# Substitutions in a nanobody against Haloprofundus thioredoxin

Target, thioredoxin from Haloprofundus: MTVRLKDFYADWCGPCKTQDPILEELEADYGDVDFEKVNVDEEQDIANQYQVRSLPTLVVENDDGVVDRFVGVTQREDIEAALQEAGA

Starting binder, a 116-residue nanobody: QVQLVESGGGLVRTGGSLRLSCAASGSSVSRSPKKWYRQAPGLQREWIATIISNGKTFYASSVEGRFTGSRENEETVYLYLNNLEPEDTAVYYCEVFDRESGRNYWGQGTQVTVSS

Computed backbone of the complex, before any changes:
């Protein structure tokens, strides 16, 4: 099962800066997960496809589709639950 | 259609225990992870635990060691609240993500009140 986390952000998004170190720590611990940063100002089509309305938004997905979705700064353990549900 | 029902709240003395339940119905969410949040008056809603489909539970540091999550079946999870203190007084909410609608759904909540 391929597991991916999409981190929807923008350069003007202050809370996204708070989210970044949490994701960096998780990426170090979950090497088999594909962590993808999506700048919503540069990737508007992808942001629209995932119905991103506010930032930060995190989407955890696997081969079966979206497993979980988070709006706002999200704690490590909450994200970790979604990664493991997805198959990480 | 997604429906969530929390129950098991009540009034309990400091040091007491309660068992909360969340029943999430709807084929798109019945097997999904169930999340517990709480909100005290005037405070922001706080994530406290997630029970994933296999029953493994993840906790916020504020409740780890005192609260225990478990999955009863596909639709129903429990949250055991032990060694309760007045600061645990809050409305406790269950939440799920619905893959079909792309939305998060919340129950109406169950009140927990811890008296000294």
């Amino acid at each position: 099962m391929t597991v991916r986390l999409k981190d929807f952000y923008a350069d003007w998004c202050g809370p996204c800066k708070t989210q970044d170190p949490i994701l960096e720590e998780l990426e170090a611990d979950y090497g088999d997960v594909d962590f993808e940063k999506v700048n919503v100002d540069e990737e508007q089509d992808i942001a629209n496809q995932y119905q991103v309305r506010s930032l930060p938004t995190l989407v955890v997905e696997n081969d079966d589709g979206v497993v979980d979705r988070f709006v706002g700064v999200t704690q490590r353990e909450d994200i970790e639950a979604a990664l493991q549900e997805a198959g990480a | 259609q997604v429906q969530l029902v929390e129950s098991g709240g009540g009034l309990v003395r400091t040091g007491g225990s309660l068992r909360l339940s969340c029943a999430a119905s709807g084929s798109s969410v019945s097997r999904s992870p169930k999340k517990w949040y709480r909100q005290a008056p005037g405070l922001q809603r706080e994530w406290i635990a997630t029970i994933i489909s296999n029953g493994k539970t993840f906790y916020a540091s504020s409740v780890e060691g005192r609260f225990t999550g478990s999955r009863e079946n596909e639709e129903t999870v429990y949250l055991y609240l032990n060694n309760l203190e007045p600061e645990d007084t809050a409305v406790y909410y269950c939440e799920v993500f619905d893959r079909e609608s792309g939305r998060n759904y919340w129950g109406q909540g169950t009140q927990v009140t811890v008296s000294s």

Residues are numbered sequentially along each chain, without an antibody numbering scheme. The site on the target includes helical residues Y50, E77, D78, E80, A81, Q84 and E85, a strand running from V66 to F70, and loop residues Q51 and Q75. The nanobody meets this largely acidic surface with all three CDR loops and framework residue W47.

Every structure and outcome here reflects a computational prediction of the interface, and none comes from an experiment. Each variant is built on and compared with the reference, the best design so far, which is initially the starting binder.

## Variant 1: F97S

Binder F97, in CDR3, lies against the target strand at V66, V67, D68 and R69. With serine in its place, predicted binding is weaker. S97 hydrogen bonds to target D68, and binder W47 gains a hydrogen bond to target D78, but these apparently cannot replace the broad surface of the ring. F97 stays.

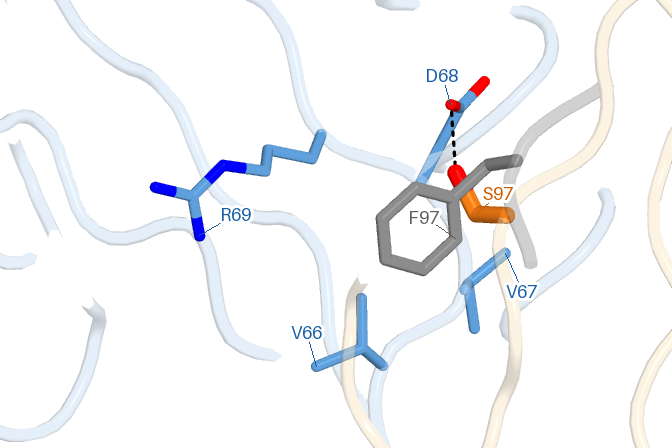
F97S beside target V66, V67, D68 and R69, with the old side chain in gray, the new one in orange and target residues in blue. In every panel, a dashed line is a polar contact in that particular model; the text follows the consensus of the predictions, so the two can differ.

## Variant 2: S53R + G102F

Binder S53, in CDR2, hydrogen bonds to target E85, while G102, in CDR3, only grazes target R69. Predicted affinity rises with the pair, and this variant becomes the reference.

R53 keeps the backbone hydrogen bond to E85 and rests against that residue, although no salt bridge appears. F102 reaches target Y50, Q51 and V66, plausibly burying surface that glycine leaves open. This comparison alone cannot divide the credit between the substitutions.

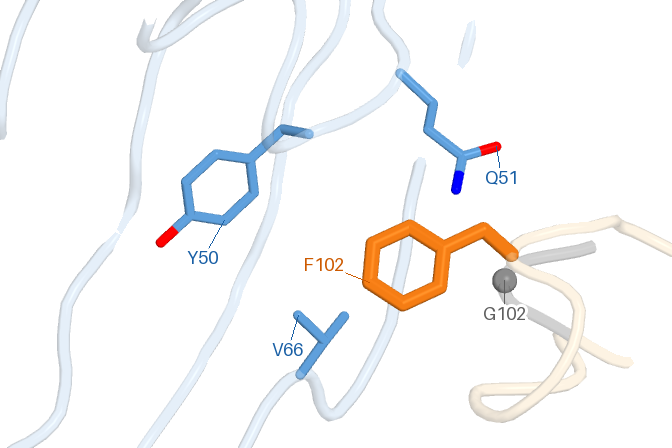
G102F with target Y50, Q51 and V66.

## Variant 3: F97Y

Tyrosine adds a hydroxyl to binder F97, whose ring now covers target V66, D68 and R69. The substitution is computed to be unfavorable. Y97 touches the same residues, but binder K35 loses its salt bridge to target D78, and binder F102 loses contact with target Y50. The hydroxyl may disturb how neighboring side chains settle, and the reference keeps phenylalanine.

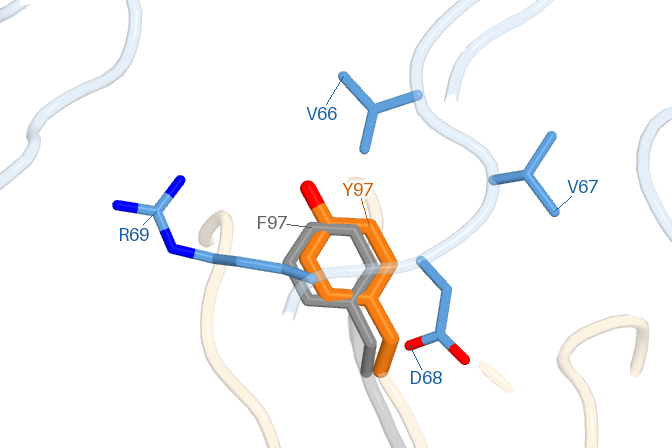
F97Y against target V66, V67, D68 and R69.

## Variant 4: R99P

Binder R99, in CDR3, makes only glancing contact with target V66. Proline here is predicted to stabilize the complex and is carried forward. Its own contact with V66 is just as marginal, but binder N104 gains a hydrogen bond to target R69. Because proline restricts the backbone, a reasonable inference is that it holds CDR3 in a shape that suits the strand.

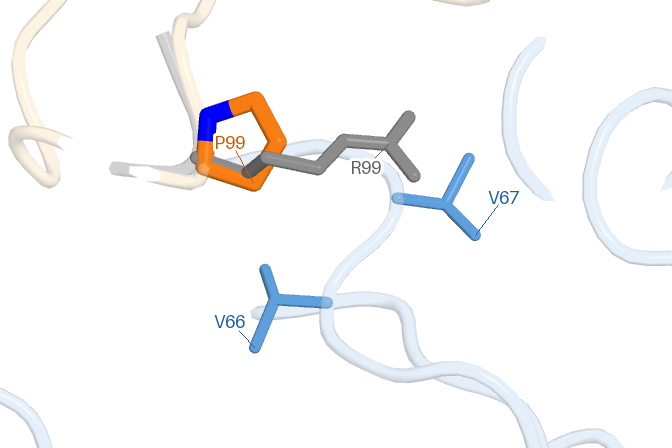
R99P near target V66 and V67.

## Variant 5: E100D

Binder E100, also in CDR3, has no consistent contact with the target. Shortening it to aspartate leaves predicted binding essentially unchanged. D100 finds no steady partner either, as might be expected for a like-charged replacement outside the interface. The reference retains E100.

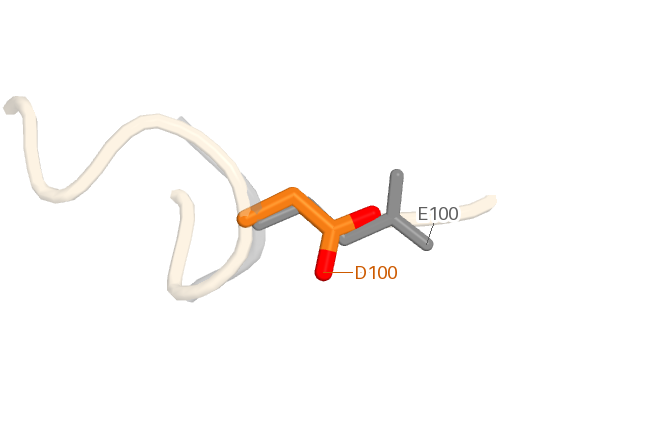
E100D, with no target residue close enough to be drawn.

## Variant 6: F102G

Binder F102 contacts target Y50, Q51, V66 and R69, and this substitution restores the original glycine while leaving R53 and P99 in place. Predicted affinity falls. G102 merely brushes R69, and binder N104 loses a hydrogen bond to that residue.

The reversion isolates position 102 and supports a contribution from the ring, which is kept. It does not tell us whether R53 helps.

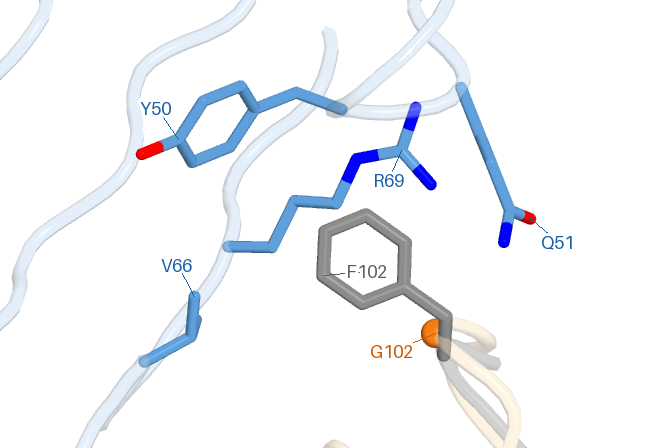
F102G with target Y50, Q51, V66 and R69.

## Variant 7: K35Q

Binder K35, in CDR1, forms salt bridges with target D68 and D78, linking the strand and the helix. Glutamine is strongly disfavored by the calculation, and K35 stays. The variant has no reliably predicted binding position, so new contacts cannot be read. Glutamine is shorter and neutral, and probably leaves the two carboxylates without the countercharge they need.

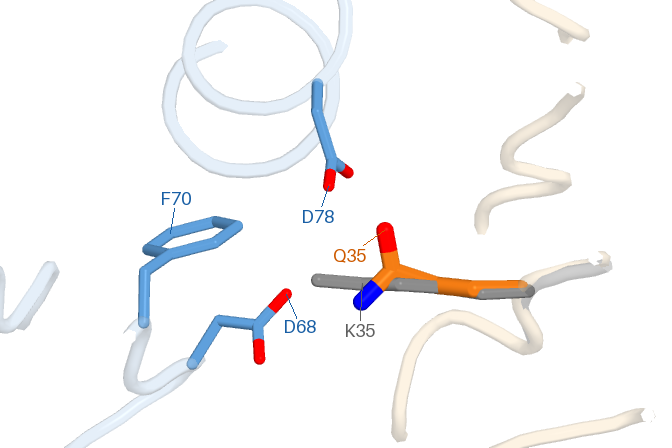
K35Q, laid onto the reference pose, with target D68, F70 and D78.

## Variant 8: I52L

Binder I52, in CDR2, sits on the target helix at A81, Q84 and E85. Predicted binding is much weaker with its isomer leucine, which is not adopted.

L52 touches the same residues. Nearby, binder T50 loses its hydrogen bond to target D78, K35 fits less closely against D78, and binder Y37 gains a hydrogen bond to it. Moving the side-chain branch may alter how CDR2 seats on the helix, but the contacts do not fully explain so large an effect.

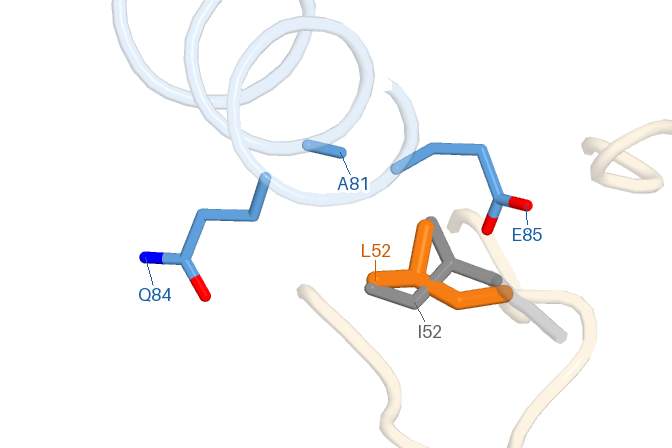
I52L against target A81, Q84 and E85.

## Variant 9: I52P

Proline now replaces binder I52 over target A81, Q84 and E85. The change is predicted to destabilize the complex severely, so isoleucine remains.

P52 retains only a faint contact with E85. Binder R53 loses its backbone hydrogen bond to E85, and T50 loses its bond to target D78. New hydrogen bonds from binder Y37, W47 and S61 do not compensate. Proline likely both removes packing surface and distorts a loop that needs a precise fit.

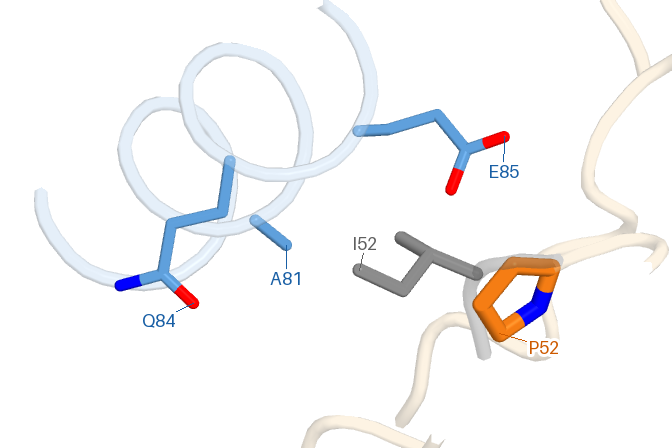
I52P with target A81, Q84 and E85.

## Variant 10: N104D

Binder N104, in CDR3, hydrogen bonds to target R69, including its backbone. Aspartate is favored by the calculation, giving a new reference. D104 forms a salt bridge with R69, while binder F102 gives up its contact with that arginine. The gain probably comes from adding a complementary charge at almost constant size. Even on an acidic surface, an acid can suit a position whose immediate partner is basic.

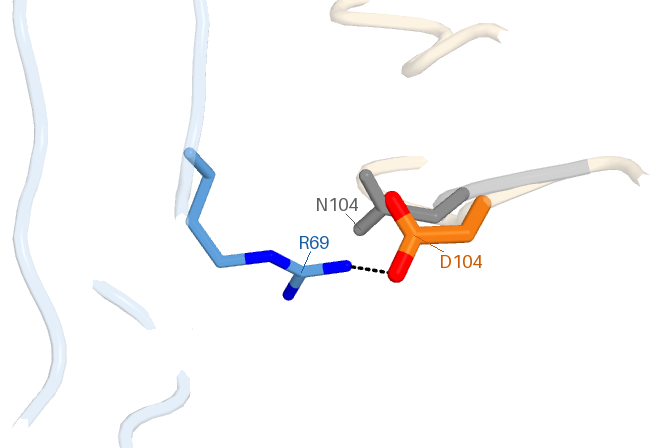
N104D beside target R69.

## Variant 11: I52F + P99L

Binder I52 contacts target A81, Q84 and E85, and binder P99 now rests against target V66. Together these larger hydrophobic replacements lower predicted affinity, and neither is kept.

The nanobody shifts on the target. F52 touches A81 and E85 but not Q84, L99 still meets V66, and binder P33 loses contact with target E85. The ring may be too bulky, or CDR3 may miss the restraint of proline; the paired change cannot distinguish these explanations.

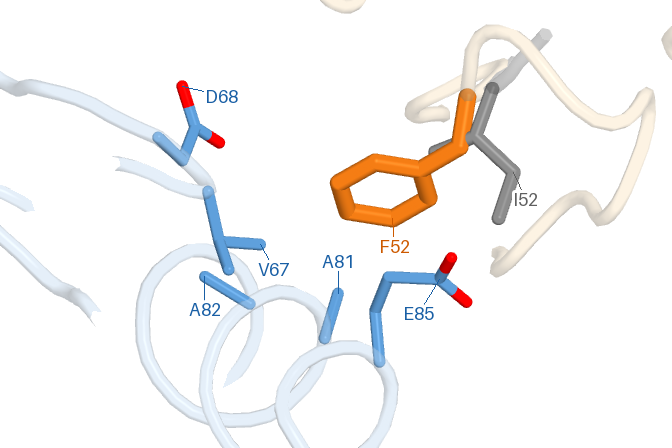
I52F, with the old binder laid onto the new pose, near target V67, D68, A81, A82 and E85.

## Variant 12: F97V

Valine offers a smaller hydrophobic group where binder F97 covers target V66, D68 and R69. The complex is predicted to be less stable, and the reference stands. V97 hardly reaches D68 and R69, and binder D104 loses its salt bridge to R69. Taken with serine and tyrosine, this suggests that the position needs both the size and the nonpolar edge of a phenyl ring.

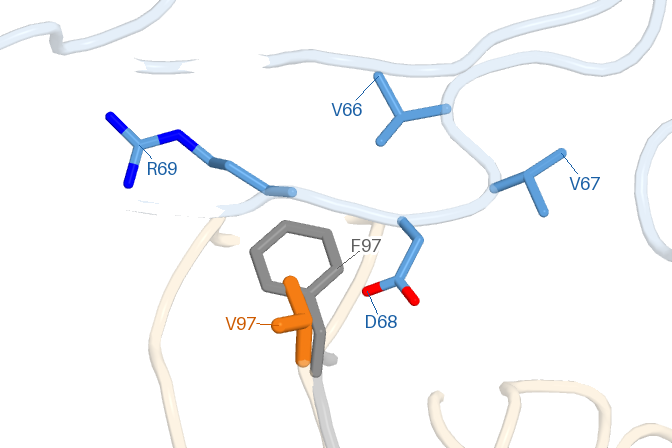
F97V with target V66, V67, D68 and R69.

## Variant 13: F58P + P99K

Binder F58, in CDR2, spans target E77, E80, A81 and Q84, while binder P99 touches target V66. Predicted affinity falls steeply, and both substitutions are discarded. No dependable arrangement of the complex emerges. Losing the ring and constraining the backbone at position 58 is a plausible cause, but the lysine may contribute too.

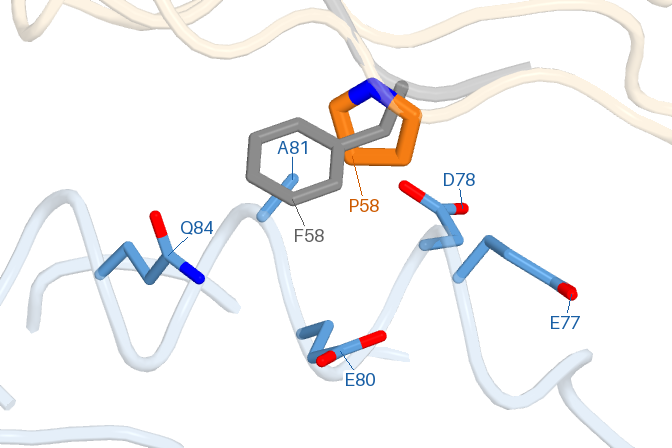
F58P, laid onto the reference pose, with target E77, D78, E80, A81 and Q84.

## Variant 14: K35R

Arginine preserves the positive charge with which binder K35 bridges target D68 and D78. The calculation finds little difference, so the reference keeps lysine. R35 maintains the salt bridges to both aspartates and also touches target F70. Set beside K35Q, this implies that a long, positively charged side chain matters more than which basic group it carries.

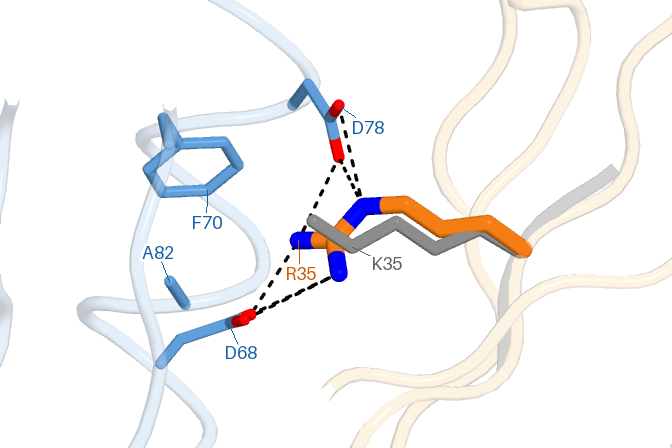
K35R among target D68, F70, D78 and A82.

## Variant 15: I52T + F58L

Binder I52 and F58 together cover the target helix at E77, E80, A81, Q84 and E85. The combination is computed to be highly unfavorable and is not carried forward. The prediction does not settle on a trustworthy binding mode. Both replacements are smaller and threonine is more polar, so reduced hydrophobic cover over A81 is a likely reason, though neither can be blamed individually.

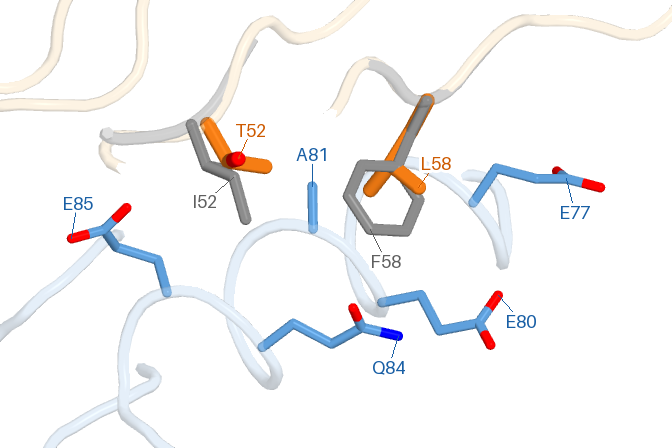
I52T + F58L, laid onto the reference pose, with target E77, E80, A81, Q84 and E85.

## Variant 16: F102M

Binder F102 lies against target Y50, Q51 and V66. With methionine, predicted affinity holds about level, and F102 is retained. M102 keeps the Q51 contact, loses the others and adds a backbone hydrogen bond to target R69. These changes may offset one another. Since glycine fares worse in the calculation, the position seems to need a substantial side chain, though not necessarily an aromatic one.

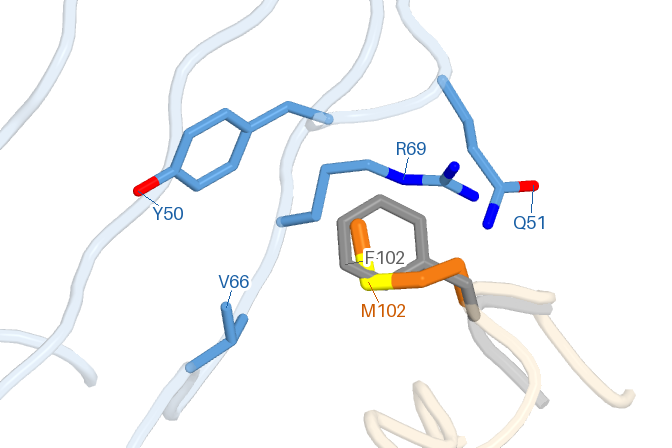
F102M with target Y50, Q51, V66 and R69.

## The final design

The best design is variant 10, which carries S53R + R99P + G102F + N104D. Its interface is modeled with confidence, and its predicted binding is much stronger than that of the starting nanobody.

Final sequence: QVQLVESGGGLVRTGGSLRLSCAASGSSVSRSPKKWYRQAPGLQREWIATIIRNGKTFYASSVEGRFTGSRENEETVYLYLNNLEPEDTAVYYCEVFDPESFRDYWGQGTQVTVSS

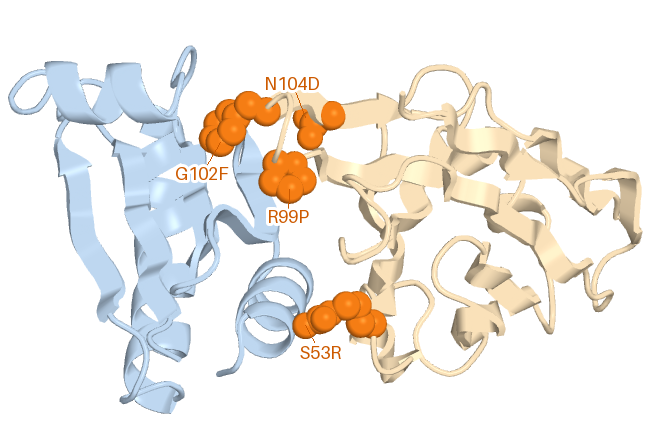
The whole final complex, with the target in pale blue, the binder in pale orange and side chains that differ from the start as orange spheres.

## What this target wants from a binder

The predictions favor a positive charge at binder position 35, either lysine or arginine, to pair with target D68 and D78. On the helix around target A81, they favor the existing hydrophobic pair of binder I52 and F58. The evidence is direct for I52, whereas F58 is only ever changed alongside another residue. Binder P33, W47, T50, R53 and K56 complete this side of the interface, but their individual contributions are untested.

Along the target strand, the predictions favor phenylalanine at binder position 97, proline at 99 and aspartate at 104, facing target R69. Position 102 suits a large hydrophobic residue, phenylalanine or methionine, reaching toward target Q51. Position 100 accepts either acid.

The changes to avoid, according to the calculations, are removing the charge at 35, reshaping I52 even conservatively, shrinking or hydroxylating the ring at 97, and leaving 102 without a side chain.